The target is structural protein 3 of Pseudomonas phage PAJU2.

Target sequence: AKNNVVKAQGTDLYFIDPDTHVVMNAGCITSLSGIDTSIDQIETTCLNETARSYVAGLATPGTATFSINTNPQDPVHIRLLELKNAGVSLDWAVGWSDGTSAPTAVLDSSGEYDFDVPADRSWLLFEGYMNSFSFEFAQNAVVTSSIGIQVSGEPVLIPKSTS

Starting minibinder: SLMDMIIEARVNRTVRRVERAGLESIEKIVKYLVEAAKRFHLNPAQQLQFIYQALRKLGRPIDRNAESLIARFRNQ

Modelled complex:
Amino acid sequence: AKNNVVKAQGTDLYFIDPDTHVVMNAGCITSLSGIDTSIDQIETTCLNETARSYVAGLATPGTATFSINTNPQDPVHIRLLELKNAGVSLDWAVGWSDGTSAPTAVLDSSGEYDFDVPADRSWLLFEGYMNSFSFEFAQNAVVTSSIGIQVSGEPVLIPKSTS
Amino acid sequence: SLMDMIIEARVNRTVRRVERAGLESIEKIVKYLVEAAKRFHLNPAQQLQFIYQALRKLGRPIDRNAESLIARFRNQ
């Protein structure tokens, strides 16, 4: 049998607006990468050794990056820039291409808003604040932005439910 | 296994949120854990695995009171 794969085309990126608590779709994203956490290496190499040695250190969150074709008439793009300048940590949800449903935001019993994701789609949830929002004006190209997110904590995979 | 790693990541996220929210009572913590387990689409066995691992990470005993609360909130 052939391997079952999930295409990157058809991926959605959502965030929860921290002021209105509305789930917003980041829109037409052209790439998305770097959603991870790594563990630092603490080098313990002795001068009399011929190979480096290490022990595990602190978990270091990664930097996620996504790109958009920037549209100053798109209120979501304007809102992203506002939230980047505010430096607020957001909840992010990646909807995989194995479904098309959108998530909702629910007020949980801790008093915070969180994603409620549909079962008919796979999801990757992460938290982080935007730490960069660039603008690129290149010859023979549309205006693009590369947006960096400092990931906080460990991303969570929620596979599509099959029953 | 992959499912064990997936559940561990969910436990870590949830424990962080419990601590950030300052939930201290066992009743509030268990209610929150059951809600999270359902939002993660965990089957009944996975729900228990998730809840127990989270309580252990939070340093909470899994005694008769905790078990009673777990049963109660899972049935709501």

All structures and changes in binding described here are computed, not measured.

Mutant 1 changes the binder's arginine 13 to glutamine, glutamate 19 to arginine and lysine 31 to arginine. On helix 1, Arg13 forms salt bridges with target Asp114 and Glu127, while Glu19 has no steady partner; Lys31, on helix 2, touches target Ser109. In the model, these mutations seem unfavorable to binding. Gln13 hydrogen-bonds to the backbone of target Glu154, which may not repay the lost charge pairing in this setting.

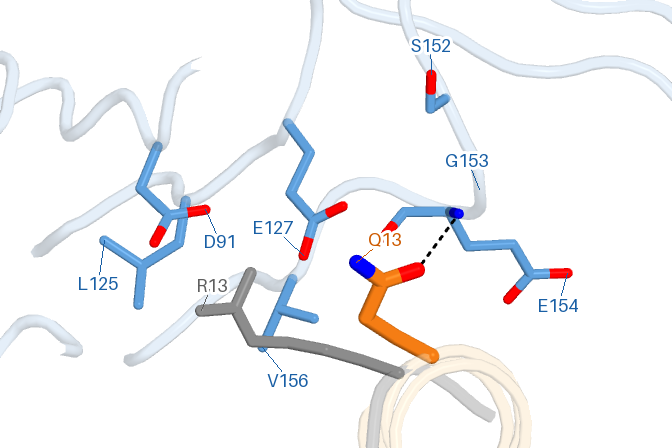
Arginine 13 to glutamine near target Glu127, Glu154 and Val156, with the old side chain gray, the new one orange and target residues blue. The close-ups each come from a single predicted structure, whose polar contacts are dashed; the text goes by what most predictions agree on, which may be fewer bonds.

Mutant 2, again from the starting design, changes isoleucine 6 to leucine, arginine 16 to glutamate, proline 44 to glutamate and arginine 72 to tyrosine. Ile6 rests against target Leu157 and Arg16 pairs with target Glu127; the others lie outside the interface. Should these mutations be adopted, the target is predicted to be held about equally tightly. Leu6 also reaches target Pro159, perhaps offsetting repulsion between Glu16 and target Glu127.

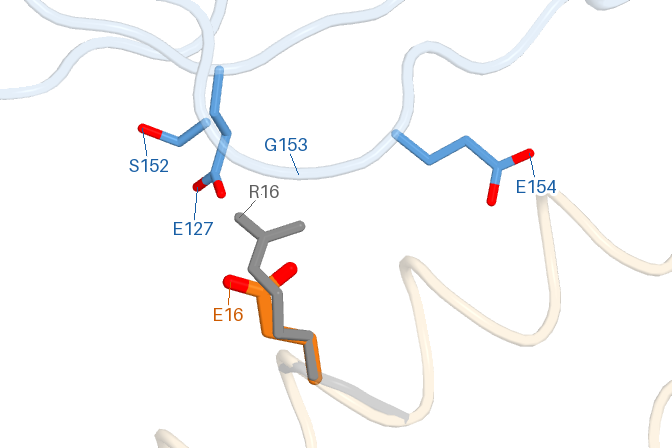
Arginine 16 to glutamate beside target Glu127 and Gly153.

Mutant 3 changes arginine 17 to histidine, lysine 31 to leucine and phenylalanine 40 to methionine. Arg17, on helix 1, bridges target Asp91, Glu112, Asp114 and Glu127; Lys31 and Phe40 touch target Ser109 and Ile158, respectively. Predicted binding after these mutations: greatly reduced. The binder cannot be placed reliably, plausibly because the shorter, mostly neutral histidine cannot satisfy that acidic cluster.

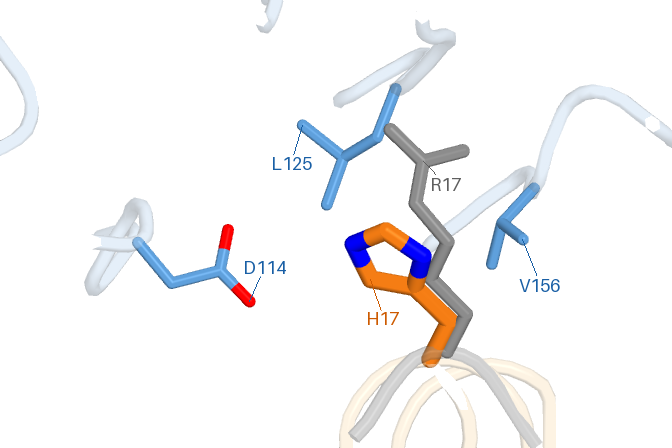
Arginine 17 to histidine, with the old binder overlaid on the new pose and target Asp114, Leu125 and Val156 drawn.

Mutant 4 changes glutamate 8 to alanine, arginine 13 to histidine, alanine 45 to glycine and isoleucine 51 to valine. Only Arg13 steadily engages the target, notably at Asp114 and Glu127. This set appears to weaken computed binding. His13 touches target Glu154 and Val156 but forms no salt bridge, and binder Arg17 loses target Asp114. Poorer charge pairing may be responsible, though glycine could also loosen helix 3.

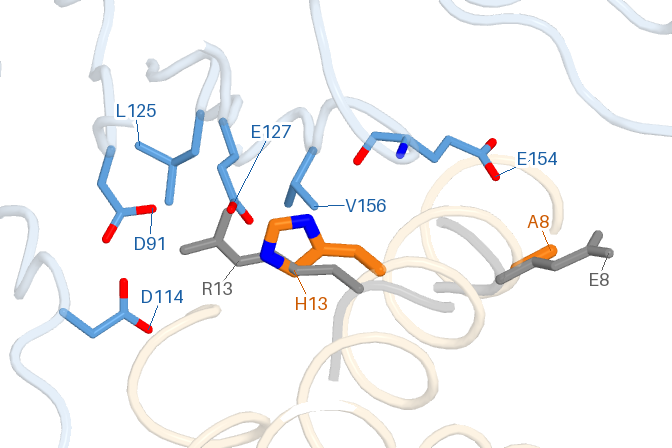
Arginine 13 to histidine and glutamate 8 to alanine, with target Asp114, Glu154 and Val156.

Mutant 5 changes isoleucine 6 to aspartate, asparagine 12 to lysine and alanine 21 to serine, all on helix 1. Ile6 contacts target Leu157, Asn12 hydrogen-bonds to target Glu154, and Ala21 grazes target Ser110 and Glu112. With these mutations, the target is expected to be held slightly more tightly. Lys12 forms a salt bridge with target Glu154, possibly outweighing the contact lost at Asp6, while Ser21 remains peripheral. This becomes the current lead.

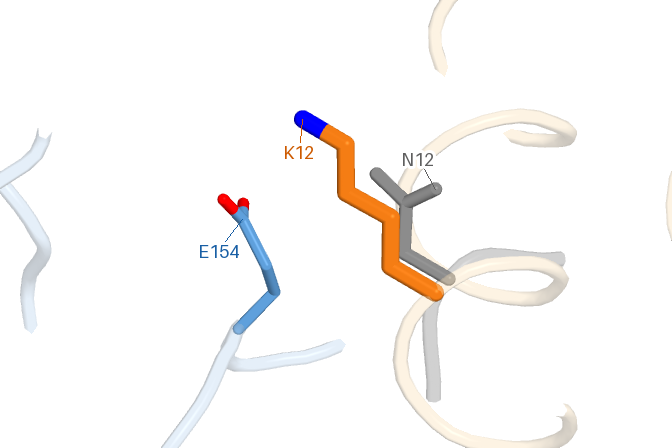
Asparagine 12 to lysine beside target Glu154.

Mutant 6 changes arginine 13 to leucine, arginine 16 to serine and arginine 17 to histidine. These arginines converge on target Glu127, with Arg13 and Arg17 also sharing target Asp114. Modelled binding afterward: sharply reduced. No dependable pose emerges, probably because helix 1 loses much of the positive charge facing the acidic cluster.

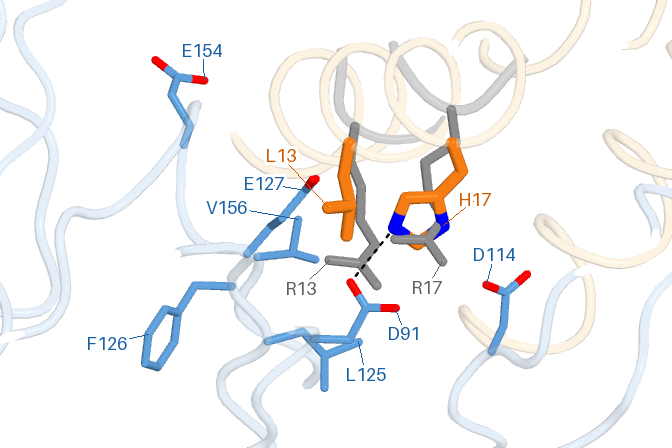
Arginine 17 to histidine and arginine 13 to leucine, with target Asp91, Asp114 and Glu127.

Mutant 7 changes lysine 12 to histidine, arginine 13 to histidine and arginine 17 to asparagine. Lys12 pairs with target Glu154, and both arginines with the acidic cluster. Placed in the current lead, the mutations seem highly unfavorable to predicted binding. The binder's position is uncertain, suggesting that polar side chains cannot stand in for all these charged ones.

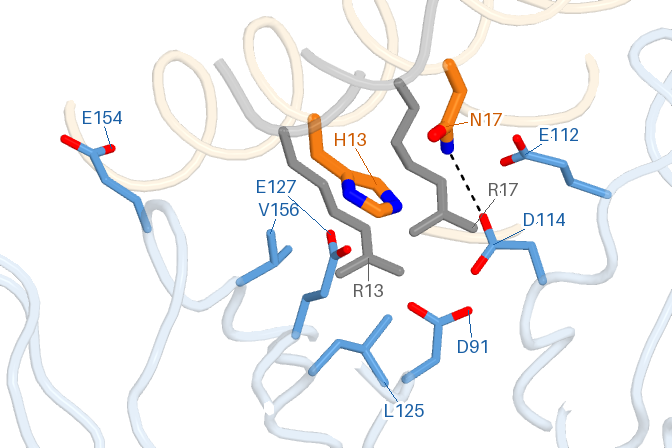
Arginine 13 to histidine and arginine 17 to asparagine, with target Asp91, Glu112, Asp114 and Glu127.

Mutant 8 changes arginine 16 to histidine, leucine 23 to threonine and glutamate 35 to asparagine. Arg16 pairs with target Glu127, loop residue Leu23 leans on target Ser110, and Glu35 on helix 2 hydrogen-bonds to target Ser109. Should these be adopted, the model holds the target far more weakly. His16 and Thr23 only brush the surface and Asn35 disengages, so the loss may reflect several supports failing together.

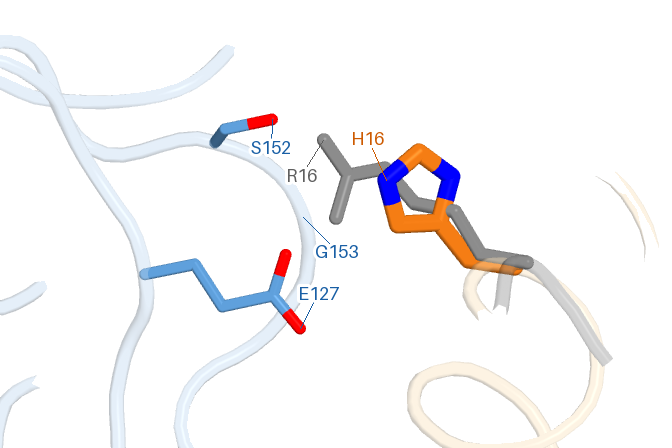
Arginine 16 to histidine near target Glu127, Ser152 and Gly153.

Mutant 9 changes arginine 17 to tyrosine, lysine 28 to threonine and glutamate 35 to glutamine. Arg17 engages the acidic cluster and the backbone of target Tyr113; Lys28 skims target Ser109, to which Glu35 hydrogen-bonds. Computed binding after these mutations: much reduced. New contacts cannot be assigned with confidence, but uncharged tyrosine presumably suits the clustered carboxylates poorly.

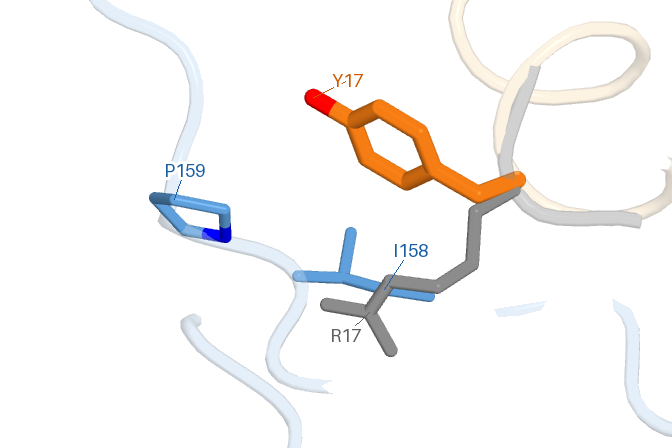
Arginine 17 to tyrosine, with the old binder overlaid on the new pose and target Ile158 and Pro159 drawn.

Mutant 10 changes aspartate 6 to leucine, lysine 12 to asparagine and alanine 36 to lysine. Only Lys12 has a steady partner, target Glu154. The combination appears favorable to predicted binding and becomes the current lead. Leu6 lies against target Leu157 and Pro159, Asn12 regains its hydrogen bond, and Lys36 reaches from helix 2 to target Asp108 and Asp114. The added nonpolar contact and salt bridges likely outweigh those given up, including that of Arg13 with target Glu127.

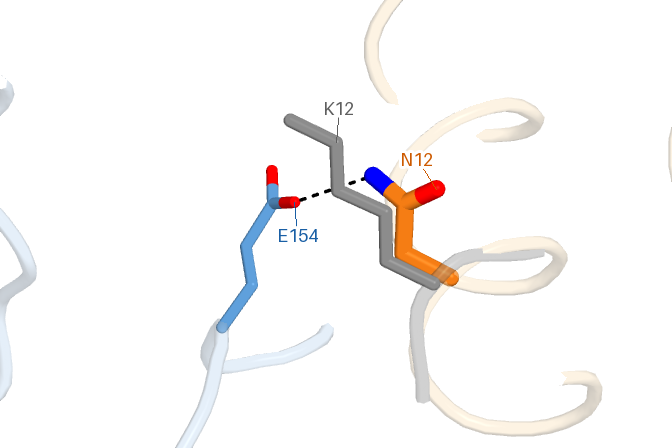
Lysine 12 to asparagine beside target Glu154.

Mutant 11 changes arginine 13 to glutamine, arginine 16 to aspartate, valine 30 to threonine and lysine 31 to arginine. Arg13 pairs with target Asp114 and Arg16 with target Glu127; Lys31 touches target Ser109, and Val30 is off the interface. With this set, a weaker hold on the target is predicted. Gln13 keeps only target Val156, Arg31 preserves its contact and Asp16 has none. Removing both positive charges while adding a negative one probably disfavors this acidic surface.

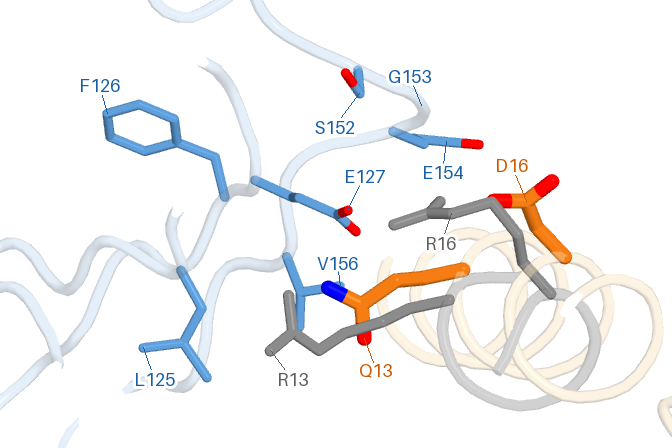
Arginine 13 to glutamine and arginine 16 to aspartate, with target Glu127, Gly153 and Val156.

Mutant 12 changes alanine 9 to isoleucine, tyrosine 32 to asparagine and glutamate 35 to lysine. Ala9 touches target Glu154 and Val156, while Tyr32 and Glu35 cover target Asp108 to Ser110. Predicted binding afterward: reduced. Asn32 and Lys35 largely release that stretch, a likely cost. Ile9 keeps the same partners, but its bulk may explain why binder Leu6 loses target Leu157 and Pro159.

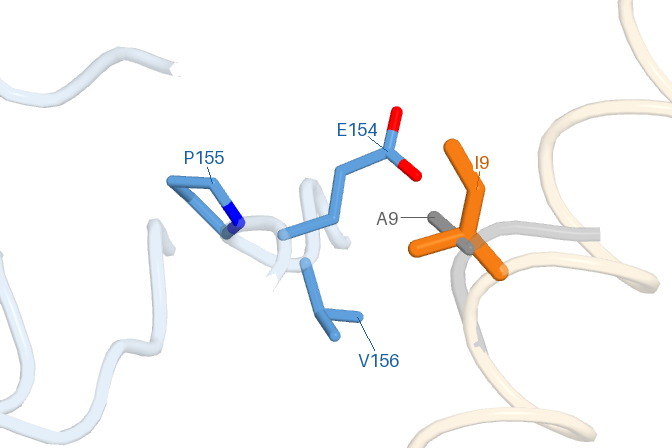
Alanine 9 to isoleucine beside target Glu154, Pro155 and Val156.

Mutant 13 changes lysine 31 to glutamate, phenylalanine 40 to tyrosine and leucine 69 to phenylalanine. Lys31 touches target Ser109 and Phe40 target Ile158; Leu69, on helix 4, has no steady target contact. These mutations seem inconsequential for modelled binding and are not kept. Glu31 and Tyr40 retain the same partners, suggesting that charge at 31 matters little and either ring serves at 40.

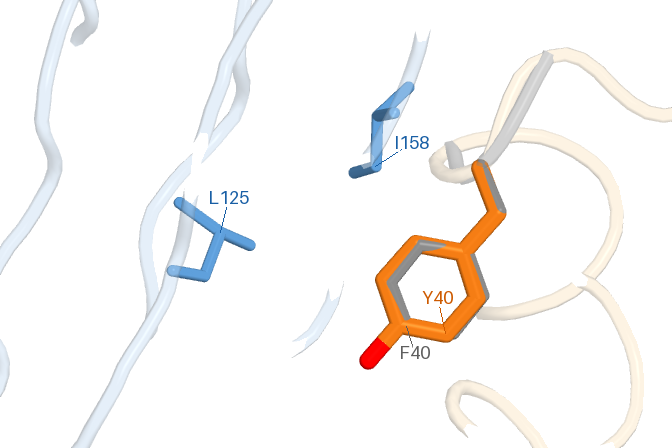
Phenylalanine 40 to tyrosine near target Leu125 and Ile158.

Mutant 14 changes arginine 10 to methionine, arginine 13 to glutamine, lysine 31 to arginine and alanine 71 to arginine. Arg10 lies against target Ile158, Arg13 pairs with target Asp114, Lys31 touches target Ser109, and Ala71 is outside the interface. Should these be adopted, the target is expected to be held more tightly, making this the current lead. Met10 and Phe40 both cover target Val156 and Ile158, and Gln13 adjoins that valine. Because Gln13 and Arg31 also occur in the poorer mutants 1 and 11, nonpolar packing by Met10 is a plausible source of the gain, although no mutant isolates it.

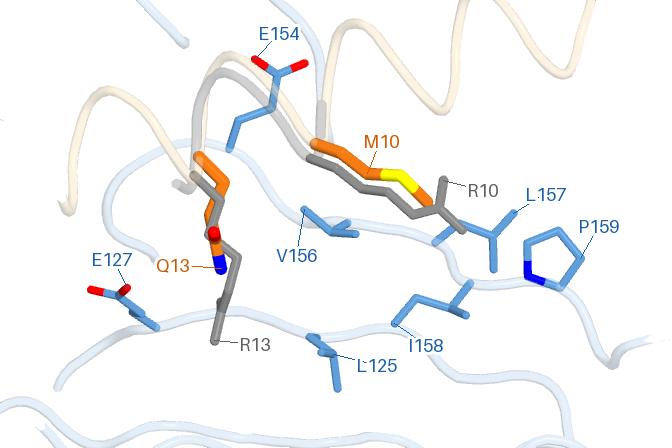
Arginine 13 to glutamine and arginine 10 to methionine, with target Val156, Leu157 and Ile158.

Mutant 15 changes leucine 6 to glutamate, arginine 16 to aspartate, tyrosine 32 to leucine and glutamine 46 to glutamate. Leu6 contacts target Leu157 and Pro159, Arg16 target Glu127, and Tyr32 target Asp108 and Ser110; Gln46 has no steady partner. Computed binding after these mutations: greatly reduced. Leu32 keeps its contacts, but Glu6 loses target Pro159, and neither Asp16 nor Arg17 pairs with target Glu127. Extra negative charge facing an acidic site is the likely cause.

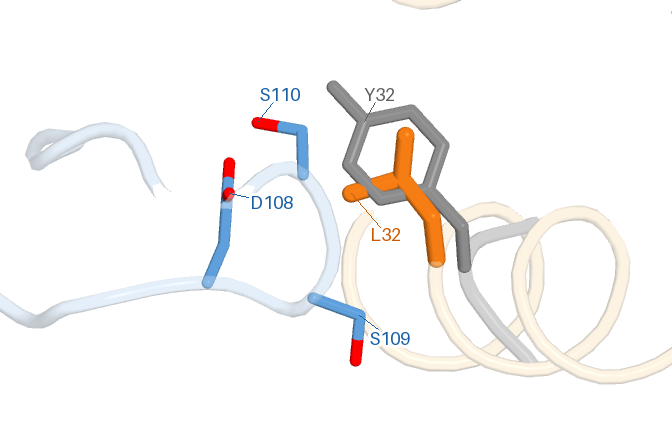
Tyrosine 32 to leucine beside target Asp108, Ser109 and Ser110.

The best design is mutant 14, predicted to bind far better than the start. It carries forward Leu6, Met10, Gln13, Ser21, Arg31, Lys36 and Arg71.

Final sequence: SLMDMLIEAMVNQTVRRVERSGLESIEKIVRYLVEKAKRFHLNPAQQLQFIYQALRKLGRPIDRNAESLIRRFRNQ

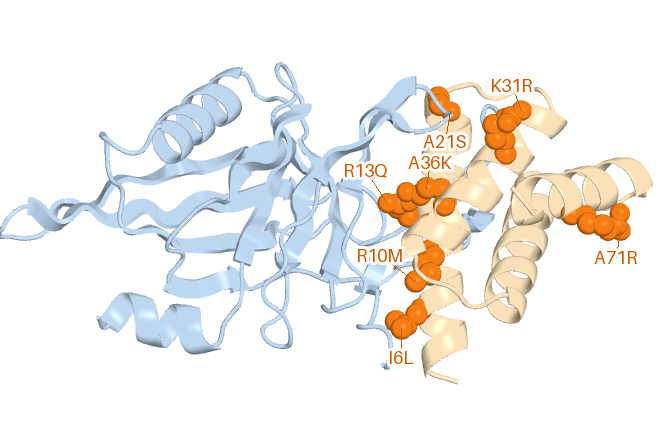
The final complex, with the target pale blue, the binder pale orange and side chains that differ from the start as orange spheres.

The predictions favor a binder that offers positive charge to target Asp91, Glu112, Asp114 and Glu127 through Arg16, Arg17, Arg20 and Lys36. Arg17 appears central: every mutant replacing it fares far worse, though always alongside other mutations. Next to this cluster, target Val156 to Pro159 suits nonpolar side chains, namely leucine at binder position 6, methionine at 10 and an aromatic ring at 40; with these present, glutamine suffices at 13. Binder Tyr32 and Glu35 support the contact with target Asp108 to Ser110, whereas position 31 accepts either charge. The predictions discourage replacing Arg17, stripping several positive charges from helix 1, placing aspartate at 16, or giving up the contacts at 32 and 35.